Scientist: The target is an ArnR1-like winged helix-turn-helix domain-containing protein from Thermococcaceae, with this sequence: MRRSKVEIIADILRSTNGTGATKTQIVYRANLNFKLATGYIRYLLKKGYLVEVVENNRRVYKATDKGQAFLREFFTIARELDDILSIENAV

The starting nanobody, numbered sequentially along its chain, is: QVQLVESGGGLVQAGGSLRLSCAASGFTFSTANIHWYRQAPGKEREWVAAIFAVDDYTHYADSVKGRFTISRDNAKNTVYLQMNSLKPEDTAVYYCNVLDLDNPDWDEQYWGQGTQVTVSA

The two are predicted to dock like this:
């Protein structure tokens, strides 16, 4: 089953946790292809969820404070949805 | 055609302030994300701050949070870095860098010559 766009964004932002991620690392960690990753990265840069940092002659992507706030809200909602799914299974 | 010219550097005592400017041309300034970097002698270039076109959102390296402020003036095509409570560790050449996301080659690097900031103890 395909992930929603919101889930893909969360996966990308999470893949940059810690020291950040290169585009190649995002592709691998978020289970994307380079075309999709490029499109999502551009969008996240434009909206201020990601920042591009040049480190050791590499382009590293890091979640901004705005991006980290999105991740916290996403996990809160995901936990609530798990509770909803538990209700369905109990029936 | 992209041109970035940094200015405003100088010698200042610890605890002092400086304001750097980056005059920009050759791209659509109002839609670009703009960054400051610095490089101390013998060290790698270090990212300092970014200002995003969206809502002038700003993001800072932990080492400068609360002391430095990045801002922009779209009418003058200029980005500023206000540096307060300066420390000797802030001594570096400061560079601005542009990320023009409307350019398909947005990952091409454009750097100015830099401006020297020296903070004496």
């Amino acid at each position: 089953m395909r992930r929603s766009k919101v889930e893909i964004i969360a996966d990308i932002l999470r893949s940059t946790n810690g020291t950040g991620a290169t585009k190649t690392q995002i592709v691998y960690r978020a289970n994307l292809n380079f075309k999709l990753a490029t499109g999502y990265i551009r969008y996240l840069l434009k909206k201020g969820y990601l920042v591009e940092v040049v480190e050791n002659n590499r382009r590293v992507y890091k979640a901004t404070d705005k991006g980290q706030a999105f991740l916290r809200e996403f996990f809160t909602i995901a936990r609530e949805l798990d509770d909803i799914l538990s209700i369905e299974n109990a029936v | 055609q992209v041109q970035l010219v940094e200015s405003g550097g100088g010698l200042v005592q610890a605890g002092g302030s400086l304001r750097l400017s980056c005059a920009a041309s050759g791209f659509t300034f109002s839609t670009a994300n703009i960054h400051w970097y610095r490089q101390a002698p013998g060290k790698e270039r270090e990212w300092v701050a970014a200002i995003f076109a969206v809502d002038d959102y700003t993001h800072y390296a932990d080492s400068v949070k609360g002391r430095f402020t990045i801002s922009r003036d779209n009418a003058k095509n200029t980005v500023y870095l206000q540096m307060n409570s300066l420390k000797p560790e802030d001594t570096a050449v400061y560079y601005c860098n542009v990320l023009d996301l409307d350019n398909p080659d947005w990952d091409e690097q454009y750097w100015g010559q830099g401006t020297q900031v020296t903070v004496s103890a």

Colleague: Every structure and effect on binding here is computed, not measured.

Scientist: What does Ala50 to Val do in the binder's CDR2?

Colleague: It is computed to be favorable. Alanine only grazes the target's Val51, while valine rests against it. The extra hydrophobic bulk probably fills a gap, although binder His59 loses its contact with Val51. This mutant becomes the template, the design we build on and compare against.

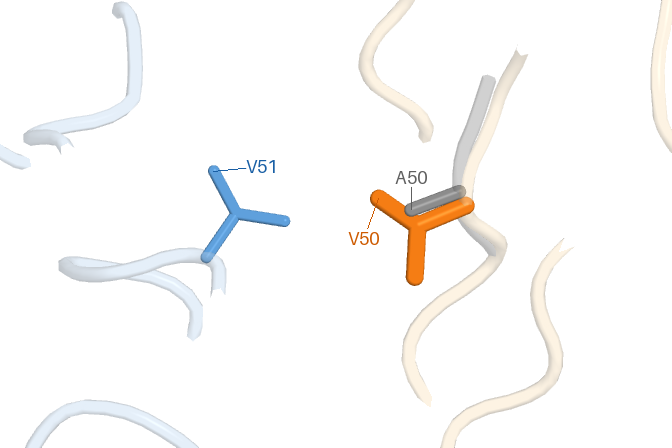
Ala50 to Val beside target Val51, with the old side chain gray, the new one orange and target residues blue. Each close-up shows one of several predicted models, with close polar atoms joined by dashes; the text counts only contacts that most of the models share.

Scientist: And Leu99 to Asn in CDR3?

Colleague: That is predicted to be harmless, with no clear gain. Packing against the target's Glu52 gives way to a hydrogen bond with it, apparently an even trade, and binder Tyr57 gains a hydrogen bond to the backbone of target Asp65. The template stays.

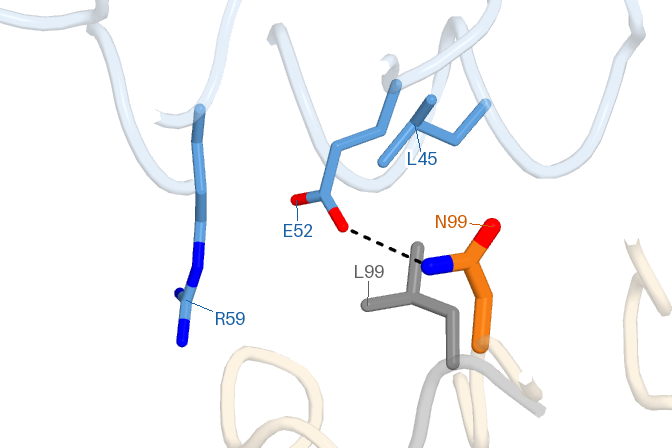
Leu99 to Asn with target Leu45, Glu52 and Arg59.

Scientist: Suppose we combine Ile34 to Met in CDR1 with Leu99 to Asn, Asp107 to Asn and Glu108 to Val in CDR3?

Colleague: This mutant is expected to be a stronger binder, and all four mutations enter the template. Asn99 again hydrogen-bonds to target Glu52. Asn107 keeps its backbone hydrogen bond to target Arg59 and packs against it, giving up a salt bridge with Lys23 but also a like-charge encounter with Glu52. Position 34 makes no lasting contact, position 108 still only brushes Arg59, and binder Trp106 leaves target Thr38. Less repulsion may help, but no single mutation can take the credit.

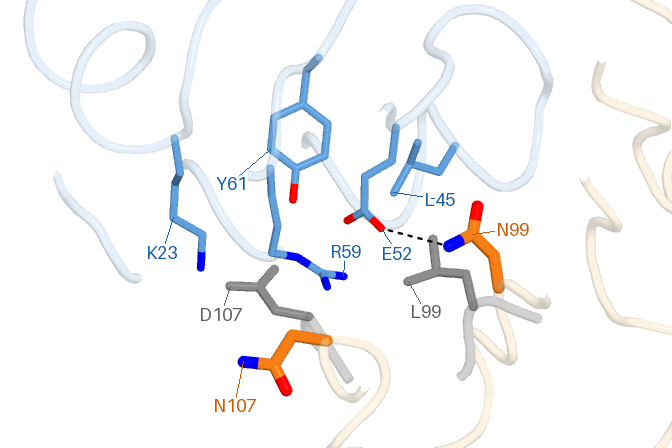
Asp107 to Asn and Leu99 to Asn with target Lys23, Glu52 and Arg59.

Scientist: How about Tyr57 to Asp in CDR2?

Colleague: It is computed to be unfavorable, so tyrosine stays. The tyrosine lies against target Thr64 and Lys66 and hydrogen-bonds to the Lys66 backbone. Aspartate offers only a salt bridge with Lys66, which seems too little in return.

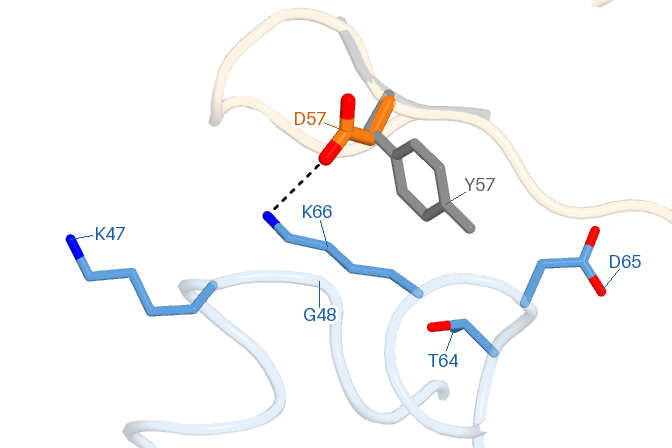
Tyr57 to Asp with target Thr64, Asp65 and Lys66.

Scientist: What happens with Val50 to Pro?

Colleague: We expect a much weaker binder and keep valine. Contact with target Val51 disappears, and binder Asn33, Phe52 and Val54 lose their holds on target Leu45, Leu50 and Lys47, respectively. Binder Asp55 does gain a salt bridge with Lys66. Proline restricts the backbone and lacks an amide hydrogen, so it may distort this region.

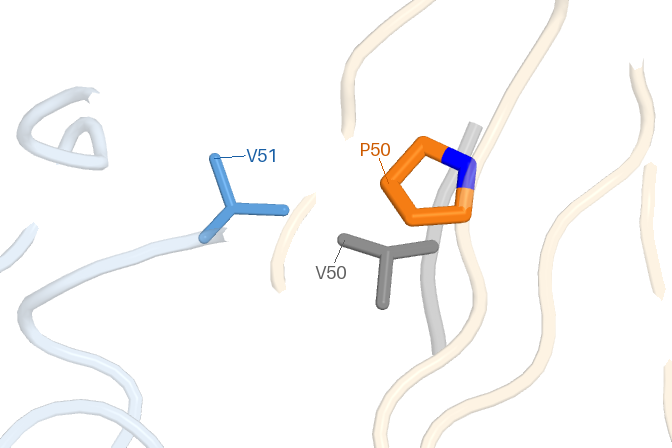
Val50 to Pro beside target Val51.

Scientist: And Phe52 to Arg, also in CDR2?

Colleague: That is predicted to be very harmful, and we leave it out. Phenylalanine sits on the target's Gly48, Leu50, Val51 and Thr64, whereas the mutant has no reliable placement on the target. A flexible, charged side chain probably suits this largely nonpolar patch poorly.

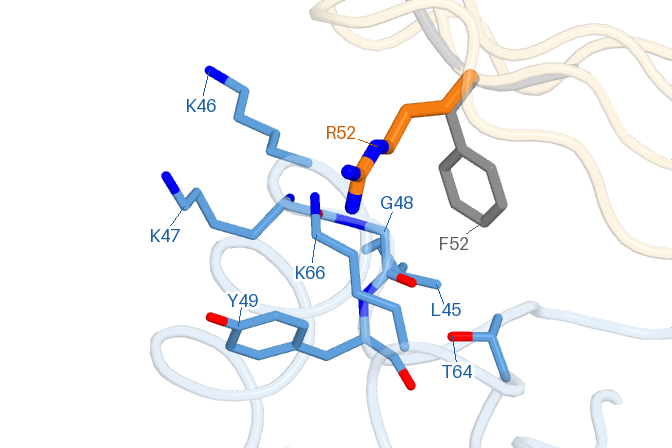
Phe52 to Arg, overlaid on the template's pose, near target Gly48 and Thr64.

Scientist: What about Gln109 to Met in CDR3?

Colleague: It is computed to be neutral, leaving the template unchanged. Both side chains touch target Val54. Methionine also reaches target Arg59, but binder Asn107 stops packing there, so the changes may cancel.

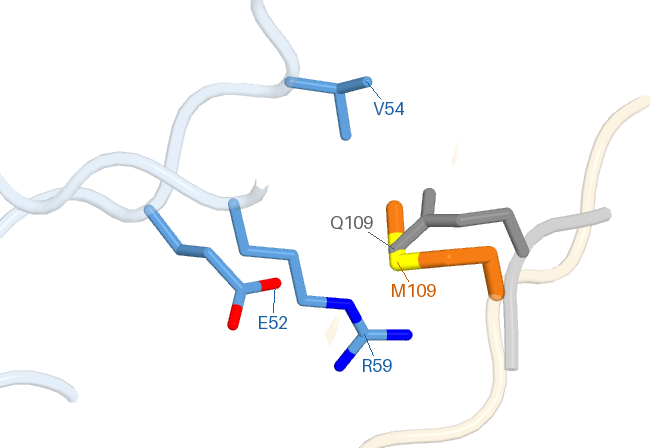
Gln109 to Met with target Glu52, Val54 and Arg59.

Scientist: How does Asn99 to Tyr fare?

Colleague: It is computed to be strongly unfavorable, so Asn99 remains. Asparagine hydrogen-bonds to target Glu52, but with tyrosine the complex cannot be modelled confidently. Since leucine also fits here, the ring may simply be too large.

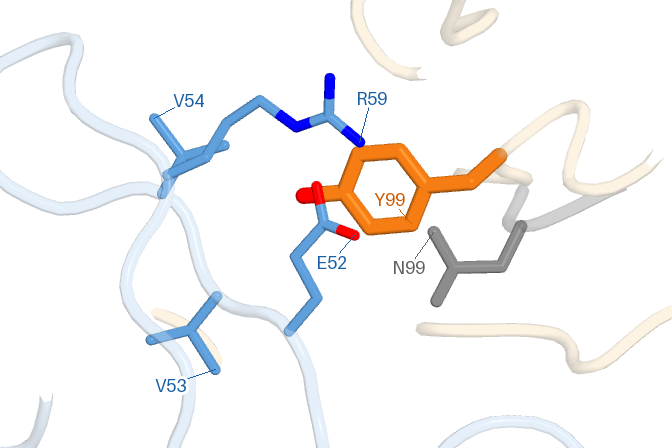
Asn99 to Tyr with target Glu52, Val53, Val54 and Arg59.

Scientist: And His59 to Gln in CDR2?

Colleague: This is predicted to be helpful and joins the template. Histidine only packs against target Thr64. Glutamine keeps that contact, adds packing on Asp65, and hydrogen-bonds to both its backbone and its side chain. The flexible amide seems better able to reach these polar partners.

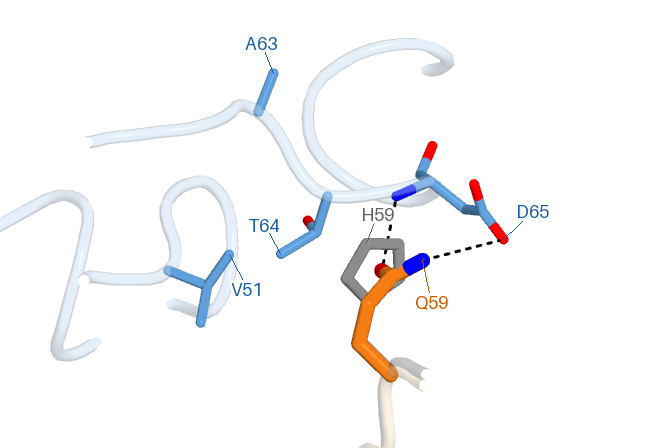
His59 to Gln with target Val51, Thr64 and Asp65.

Scientist: What does Tyr57 to Leu do?

Colleague: The mutant is expected to be a far weaker binder, and we drop it. No dependable binding position emerges. Leucine is hydrophobic, but it has neither the flat ring nor the hydroxyl that presumably suit target Thr64 and Lys66.

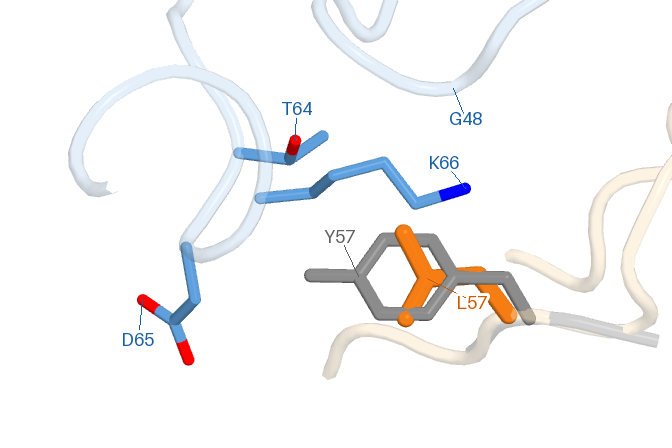
Tyr57 to Leu, overlaid on the template's pose, with target Thr64 and Lys66.

Scientist: And Tyr57 to Asp, now that the template carries Gln59?

Colleague: Here it is predicted to be severely harmful, more so than before, and tyrosine stays. Its packing and hydrogen bond are given up, and this time the placement is too uncertain to claim even a salt bridge. The contacts don't explain why the penalty grows.

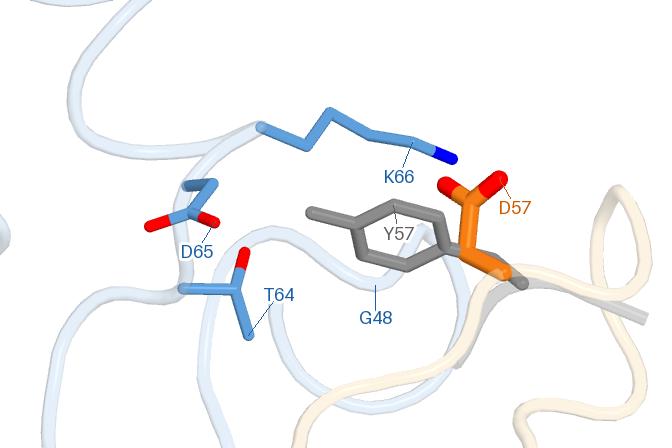
Tyr57 to Asp, overlaid on the template's pose, with target Thr64, Asp65 and Lys66.

Scientist: How about Asn107 to Leu?

Colleague: It is predicted to be harmless but no improvement, so the template stands. Leucine adds packing against target Arg59 and keeps the hydrogen bond to it, which comes from the binder's backbone and needs no particular side chain.

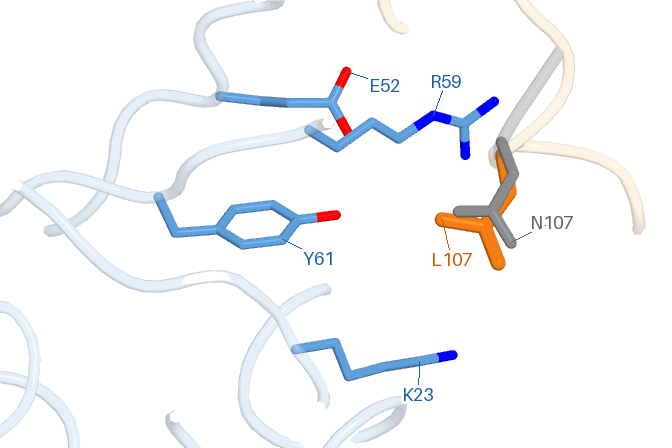
Asn107 to Leu with target Glu52, Arg59 and Tyr61.

Scientist: What if we change Phe52 to Leu?

Colleague: We expect a much weaker binder and retain phenylalanine. Of its four target partners, leucine keeps only Gly48. Binder Trp47 loses target Val51, and Tyr57 shifts from target Lys66 to hydrogen bonds with Asp65, while Asp55 pairs with Lys66. The broad ring seems to hold its neighbors in position as well.

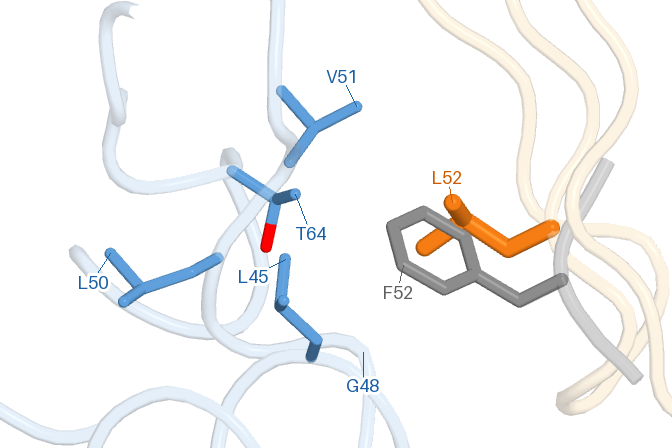
Phe52 to Leu with target Gly48, Leu50, Val51 and Thr64.

Scientist: And Val50 to Ser?

Colleague: That is computed to be unfavorable, so valine stays. The small, polar serine hardly reaches target Val51. As with alanine, the likely shortcoming is too little nonpolar surface.

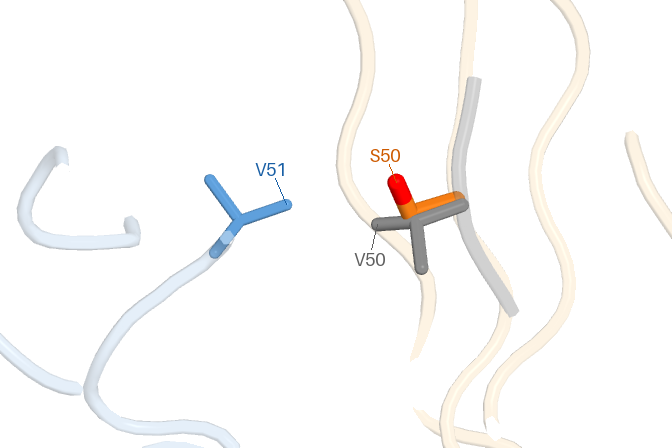
Val50 to Ser beside target Val51.

Scientist: What about Asn107 to His?

Colleague: Predicted binding is about the same, and we keep asparagine. The backbone hydrogen bond to target Arg59 persists, again suggesting that the side chain matters little among these uncharged choices.

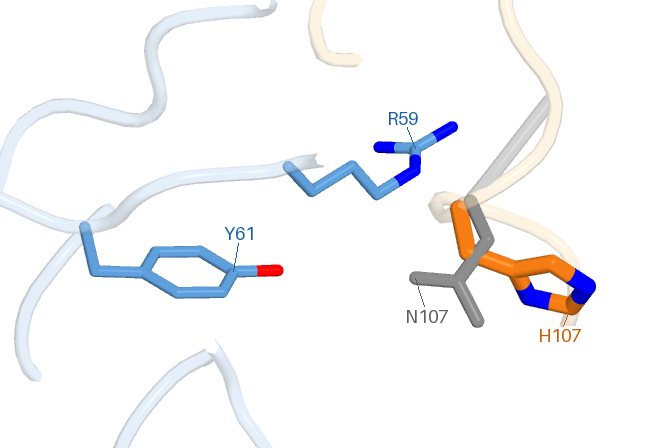
Asn107 to His with target Arg59 and Tyr61.

Scientist: Suppose we combine Phe52 to Tyr with Leu101 to Phe, Asp102 to Glu and Trp106 to Met in CDR3?

Colleague: The set is predicted to be very harmful and is not kept. In the template, Phe52 covers its patch, and the other three grip a target helix. Leu101 packs on Leu45 and Lys46 and hydrogen-bonds through its backbone to Arg42, Asp102 forms a salt bridge with Lys46, and Trp106 touches Leu45. The mutant has no trustworthy pose, and we cannot tell which mutation is responsible.

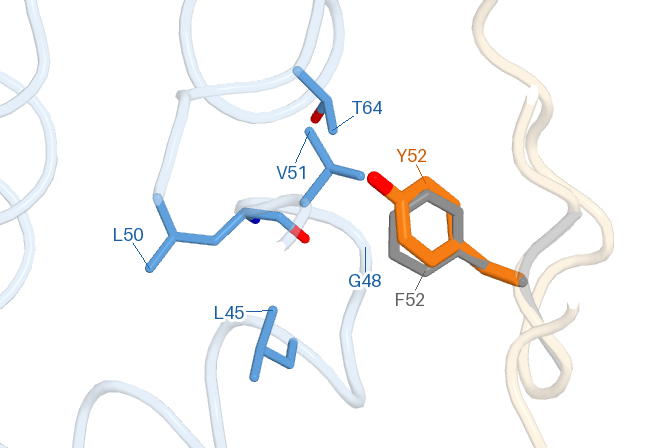
Phe52 to Tyr, overlaid on the template's pose, with target Gly48, Leu50, Val51 and Thr64.

Scientist: And Asn33 to Arg in CDR1, together with Tyr57 to Arg, Gln59 to Tyr and, in CDR3, Asn103 to Ser?

Colleague: They are computed to be highly unfavorable, with no confidently placed complex, so the template stays. Asn103 has no stable contact to lose, but Asn33, Tyr57 and Gln59 hydrogen-bond to the target backbone at Leu45, Lys66 and Asp65, respectively. Replacing all three may remove too many anchors.

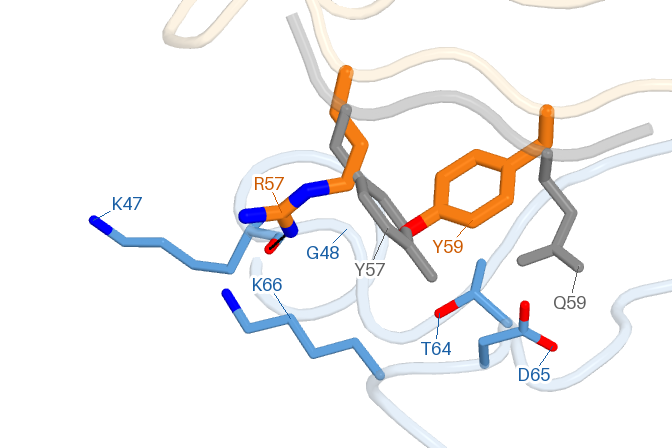
Tyr57 to Arg and Gln59 to Tyr with target Thr64, Asp65 and Lys66.

Scientist: What about Asn33 to Asp, Phe52 to Val, Tyr57 to His and Leu101 to Ala together?

Colleague: This mutant is expected to be a far weaker binder and is set aside. Asp33 loses the hydrogen bond to target Leu45, Val52 only skims Gly48 and Val51, His57 keeps just Thr64, and Ala101 has no steady partner. Binder Trp47 and Val54 also lose target Val51 and Lys47. The interface thins throughout, so the blame cannot be assigned to one mutation.

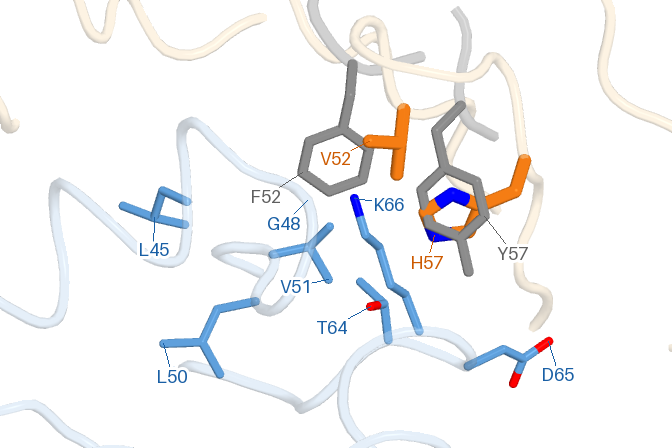
Phe52 to Val and Tyr57 to His with target Gly48, Val51, Thr64 and Lys66.

Scientist: Which design comes out best?

Colleague: The template carrying Met34, Val50, Gln59, Asn99, Asn107 and Val108. It is expected to be a much stronger binder than the starting nanobody, with a confidently modelled interface. Its sequence is: QVQLVESGGGLVQAGGSLRLSCAASGFTFSTANMHWYRQAPGKEREWVAVIFAVDDYTQYADSVKGRFTISRDNAKNTVYLQMNSLKPEDTAVYYCNVNDLDNPDWNVQYWGQGTQVTVSA

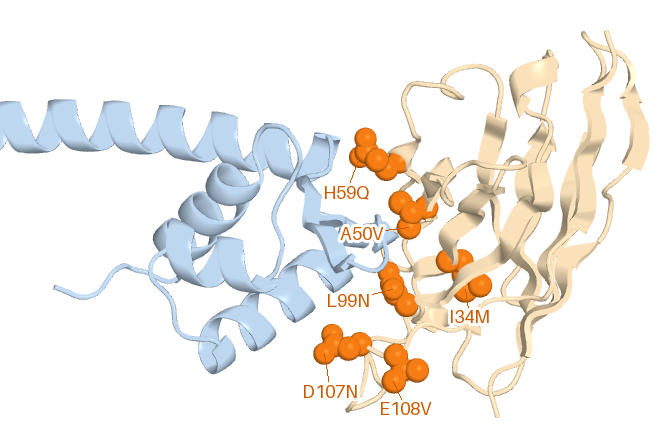
The final complex, with the target pale blue, the binder pale orange and side chains that differ from the start as orange spheres.

Scientist: So what does this target want from a binder?

Colleague: The predictions favor close packing around the target's Val51 and Thr64, bordered by hydrogen bonds. In the binder's CDR2, that means a compact hydrophobic valine at 50, phenylalanine's ring at 52, tyrosine's ring and hydroxyl at 57, and glutamine's amide at 59 to meet target Asp65.

Binder Asn33, Leu101, Asp102 and Trp106 hold the target helix around Leu45 and Lys46, though they are only varied in groups. Framework Tyr37, Trp47 and Trp111, never varied, cover the strand from target Val51 to Val54. There is more freedom in taking leucine or asparagine at 99, asparagine, leucine or histidine at 107, and glutamine or methionine at 109.

The predictions argue against proline or serine at 50, a bulky ring at 99, and giving up the aromatic side chain at 52 or 57, even in exchange for a salt bridge.